The target is a LysR-family transcriptional regulator from the Pseudomonas syringae group.

Target sequence: MTITRTAWPCWSEAILRSKSEPQGRVVISCPPALAAMGFNETIARFAAEHPKVQIQVESTNRRVDPLTENIDIALRVRFPPLEDDGLVVKKLGHSAQRLVARADLAARLSATPSLDALSTLPSLDMPSSNHEHRWLLETQPGHYAEIRHTPRLISSDLDMMLQAALQGVGVAQLPELIVREALQDGRLVELFSEHRPKCGIVHAVFASRRGLLPAVRGLLDVFETSFKELSLSPDSLYCSLNRTNSRIQDH

Starting nanobody sequence: EVQLVESGGGLVQPGGSLRLSCAASGFALIYITMSWVRQAPGKGLEWIGRILPAGSTDYNPSLKSLVTISRDNSKNTLYLQMNSLRAEDTATYYCARTLLAGSDDPFYGFDYWGQGTTVTVSS

All structures here are computed rather than measured, as is every verdict on whether a mutation strengthens, weakens or maintains binding.

## Trial 1: Phe27Met

Phe27, in the nanobody's CDR1 loop, only grazes the target's Ala107, Leu109, Ser110 and Ala111. Replacing it with methionine is strongly disfavored by the calculation, and the starting design remains the current lead.

The variant cannot be placed reliably on the target. Since the original contacts are so light, the aromatic ring may matter mainly as a support for the shape of CDR1.

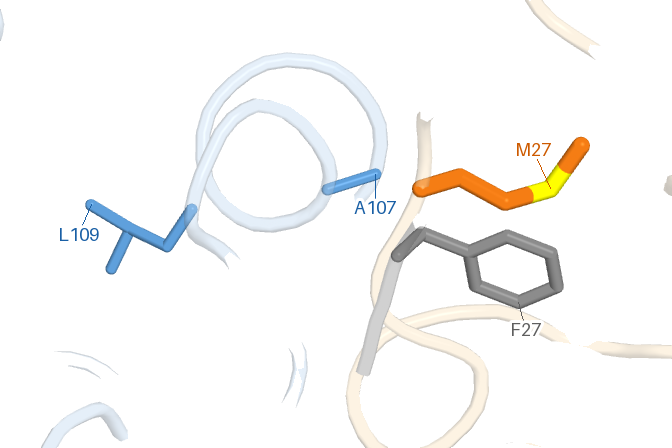
Phe27Met, with the old side chain in gray, the new one in orange, and target residues Ala107 and Leu109 in blue. Throughout, dashed lines are the polar contacts of just the one model drawn; only those that persist from model to model count as bonds in the text.

## Trial 2: Tyr31Arg

Tyr31 in CDR1 rests against the target's Ala106 and Leu191 and hydrogen-bonds to the backbone of its Phe192. With arginine here, computed binding goes down sharply, so tyrosine stays.

No dependable binding geometry emerges. A flexible, charged side chain is probably a poor substitute for a ring that covers nonpolar surface while offering a hydroxyl group.

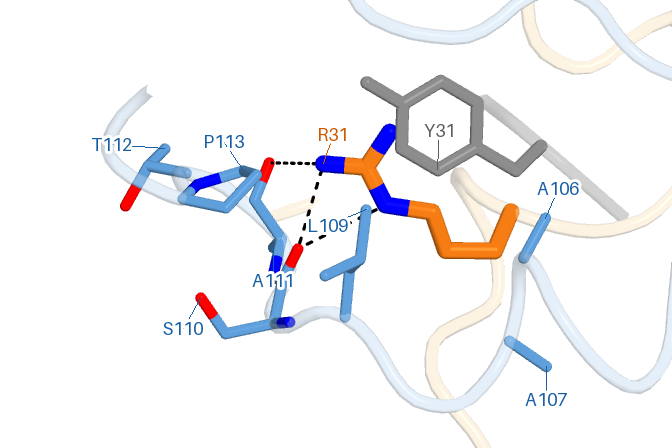
Tyr31Arg beside target residues including Ala106, Ala107 and Leu109.

## Trial 3: Ala101Met

Ala101 in CDR3 sits against the target's Gly186. Lengthening it to methionine is predicted to be advantageous, and this variant becomes the current lead.

Met101 meets the same glycine. Having no side chain, glycine leaves its backbone accessible, and a longer nonpolar residue plausibly covers more of it.

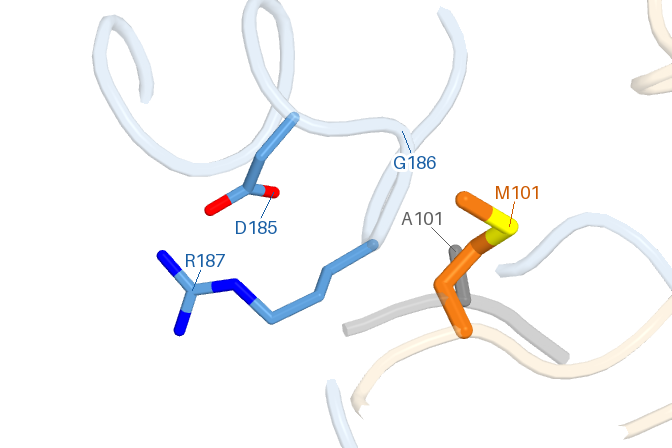
Ala101Met with target residues Asp185, Gly186 and Arg187.

## Trial 4: Met101Leu

The new Met101, lying against the target's Gly186, is exchanged for branched leucine. The variant scores about level with the current lead, which keeps methionine.

Leucine also reaches Gly186, while elsewhere the nanobody's Ile32 loses contact with the target's Ala103. Either of these larger nonpolar side chains seems able to serve at position 101.

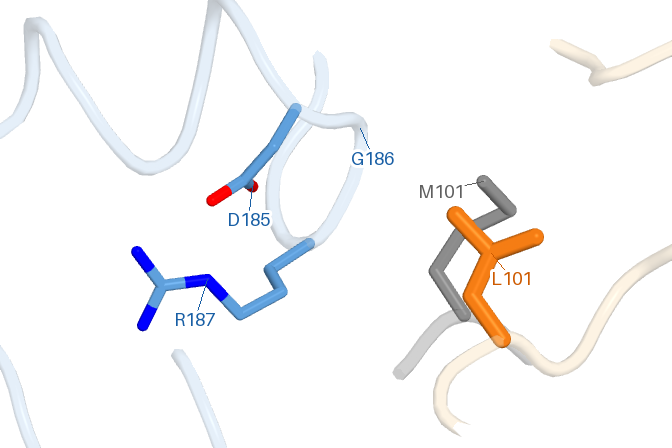
Met101Leu with target residues Asp185, Gly186 and Arg187.

## Trial 5: Leu52Ser

Leu52 in CDR2 leans on the target's Asp185. The serine variant is expected to be a much weaker binder and is set aside.

Its position on the target is uncertain. Serine might look like a natural partner for aspartate, but it is much shorter than leucine, whose bulk probably fills space at the interface or steadies the loop.

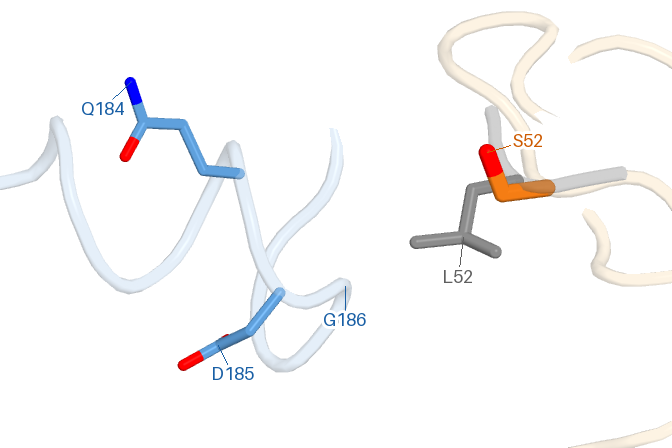
Leu52Ser near target residues Gln184, Asp185 and Gly186.

## Trial 6: Pro53Gly

Next along CDR2, Pro53 nestles against the target's Val189. Changing it to glycine is predicted to be severely damaging, and proline is retained.

The calculation yields no convincing complex. Glycine removes a nonpolar ring and frees a constrained backbone, and either effect could be responsible.

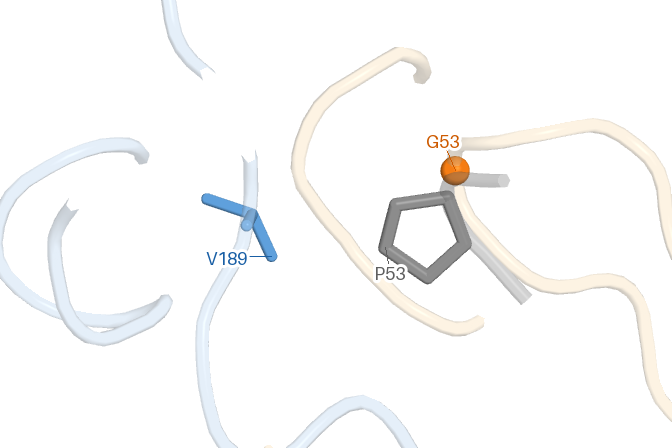
Pro53Gly, overlaid on the earlier design's pose, beside target residue Val189.

## Trial 7: Ser56Asn

Ser56 in CDR2 has no consistent partner on the target. With asparagine in its place, computed binding goes up, and Ser56Asn joins Ala101Met in the current lead.

Asn56 forms a hydrogen bond to the backbone of the target's Gln184. Its amide likely spans a gap that serine's shorter side chain cannot.

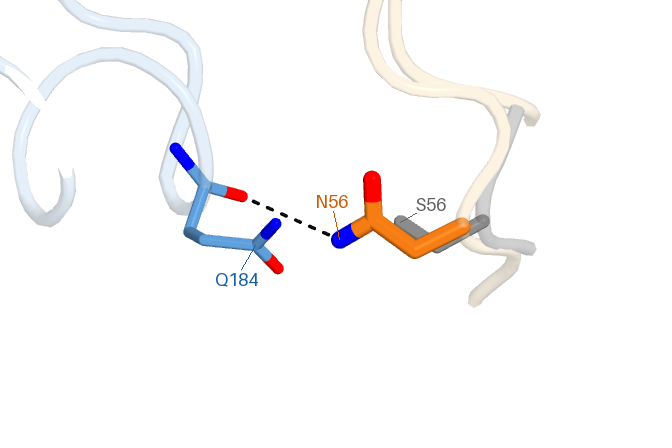
Ser56Asn with target residue Gln184.

## Trial 8: Met101Leu alongside Asn56

Met101 still contacts the target's Gly186, and leucine is now tried with Asn56 present. The mutation is predicted to be tolerated, with no clear gain, so methionine stays.

Leu101 preserves the glycine contact. Similar results in two backgrounds suggest that nonpolar bulk matters more here than methionine's sulfur or exact shape.

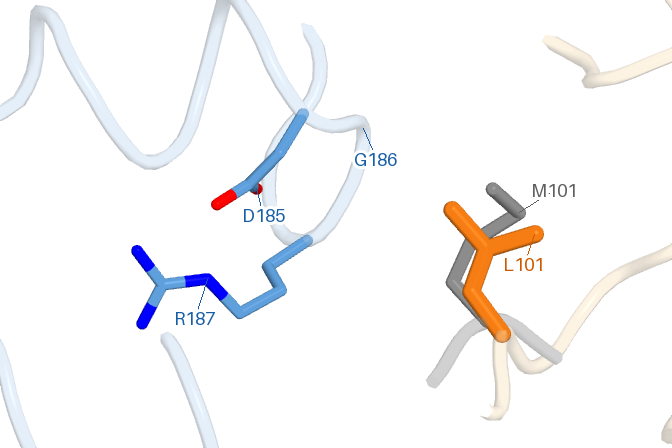
Met101Leu near target residues Asp185, Gly186 and Arg187.

## Trial 9: Ala54Ser

Ala54 in CDR2 just brushes the target's Leu183, and serine adds a single hydroxyl group. The variant scores far below the current lead and is dropped.

Ser54 makes glancing contact with the target's Leu183 and Gln184, which does not explain so large a loss. One possibility is that the hydroxyl is partly shielded from water without gaining a hydrogen bond in return.

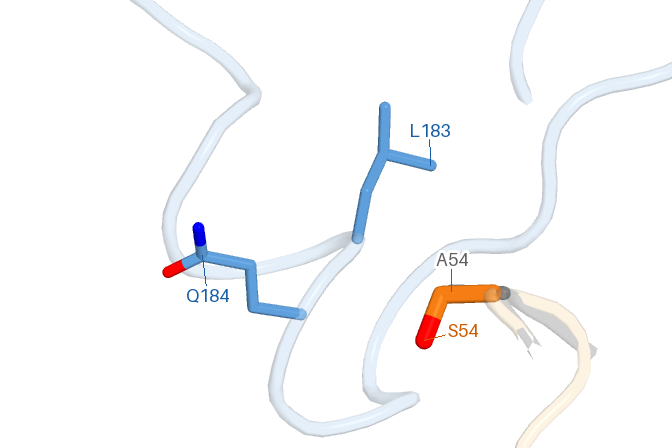
Ala54Ser beside target residues Leu183 and Gln184.

## Trial 10: Tyr31Asn

In the current lead, Tyr31 lies against the target's Ala106, Leu109 and Leu191 and keeps its hydrogen bond to the Phe192 backbone. Asparagine at this position is heavily disfavored by the calculation and is not kept.

As with arginine, no trustworthy pose results. Both replacements can form hydrogen bonds, so that ability alone seems insufficient without tyrosine's broad ring and particular reach.

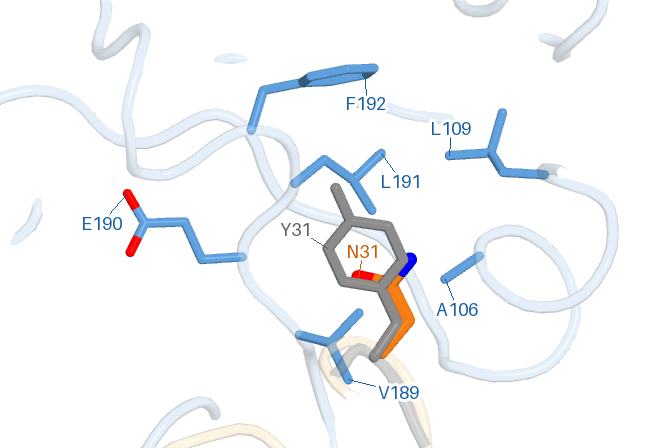
Tyr31Asn, overlaid on the earlier design's pose, with target residues including Ala106, Leu109, Leu191 and Phe192.

## Trial 11: Phe110Ile

The nanobody's Phe110, in CDR3, makes no sustained contact with the target. Swapping it for isoleucine is favored by the calculation, and the mutation enters the current lead.

Ile110 has no regular target partner either, so the contacts leave the gain unexplained. The smaller side chain may let CDR3 settle into a more suitable shape.

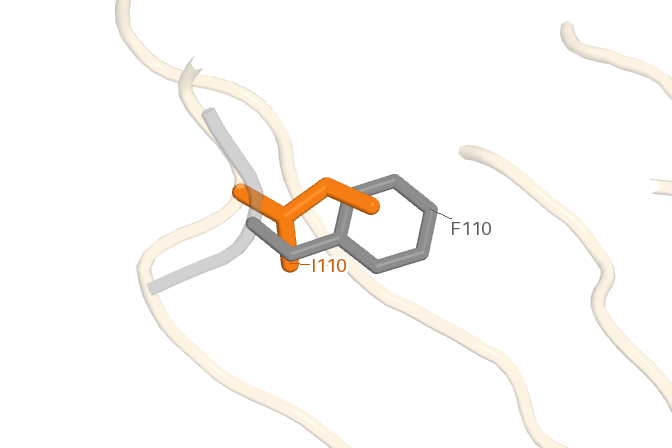
Phe110Ile, with no target residue near enough to be shown.

## Trial 12: Pro53Leu

Pro53, still against the target's Val189, now becomes leucine, which is larger and also nonpolar. Computed binding falls steeply, leaving the current lead unchanged.

The variant has no well-defined placement on the target. With both glycine and leucine faring badly, proline's compact shape and backbone constraint appear to count for more than hydrophobicity alone.

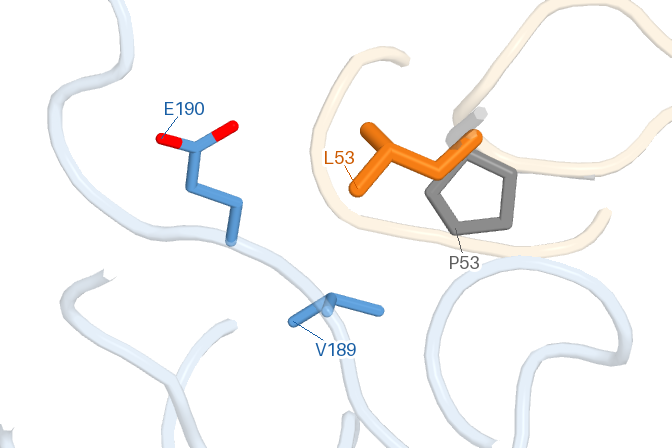
Pro53Leu near target residues Val189 and Glu190.

## Trial 13: Ile32Leu

Ile32 in CDR1 contacts the target's Ala103 and Ala107, both in a helix. Leucine moves the side chain's branch point without changing its size. Computed binding holds roughly steady, and the current lead keeps isoleucine.

Leu32 covers the same alanines, whose small methyl groups probably accommodate either shape.

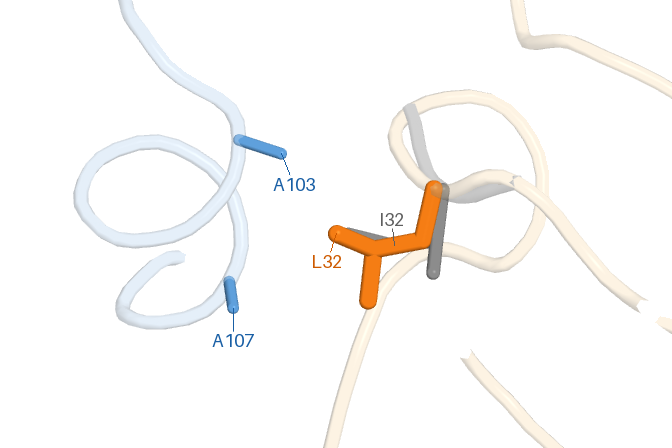
Ile32Leu with target residues Ala103 and Ala107.

## Trial 14: Ile30Arg

Ile30 in CDR1 does not consistently touch the target. The arginine variant is expected to be a stronger binder and takes over as the current lead.

Arg30 forms a salt bridge with the target's Glu194, the likely source of the gain. The contrast with Tyr31Arg is useful: there arginine displaces a well-seated ring, whereas here it replaces an unengaged residue and finds an opposite charge.

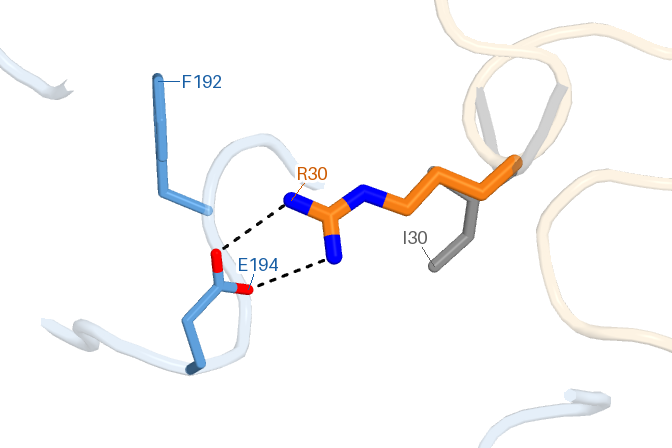
Ile30Arg with target residues Phe192 and Glu194.

## The resulting design

The best design overall carries Ile30Arg, Ser56Asn, Ala101Met and Phe110Ile. It scores far above the starting nanobody, and its interface is predicted with moderate confidence.

Final sequence: EVQLVESGGGLVQPGGSLRLSCAASGFALRYITMSWVRQAPGKGLEWIGRILPAGNTDYNPSLKSLVTISRDNSKNTLYLQMNSLRAEDTATYYCARTLLMGSDDPFYGIDYWGQGTTVTVSS

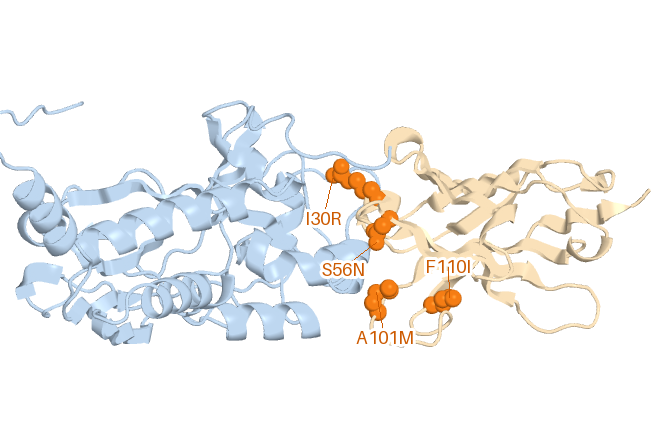
The whole final complex, with the target in pale blue, the nanobody in pale orange, and side chains that differ from the start as orange spheres.

## What this target wants

The predictions favor a largely nonpolar binding surface with a few well-placed polar groups. In CDR1, Tyr31 covers the target's Ala106, Leu109, Val189 and Leu191 and hydrogen-bonds to its Phe192 backbone. Beside it, the calculations prefer arginine at 30, paired with the target's Glu194, and accept isoleucine or leucine at 32. In CDR2, they favor bulky Leu52 against the target's Asp185, rigid Pro53 against its Val189, and Asn56 reaching its Gln184 backbone.

In CDR3, methionine or leucine suits position 101 over the target's Gly186, and isoleucine is preferred to phenylalanine at 110, probably for an indirect reason. The nanobody's Leu99 also meets the target's Ala103, Asp104 and Ala107, while its Leu100 and Ala28 meet the target's Arg102 and Ala111, respectively, though no trial tests these positions.

The changes to avoid in the nanobody are arginine or asparagine at 31, serine at 52, and glycine or leucine at 53. Lightly touching residues also deserve care, since the predictions strongly favor phenylalanine over methionine at 27 and alanine over serine at 54.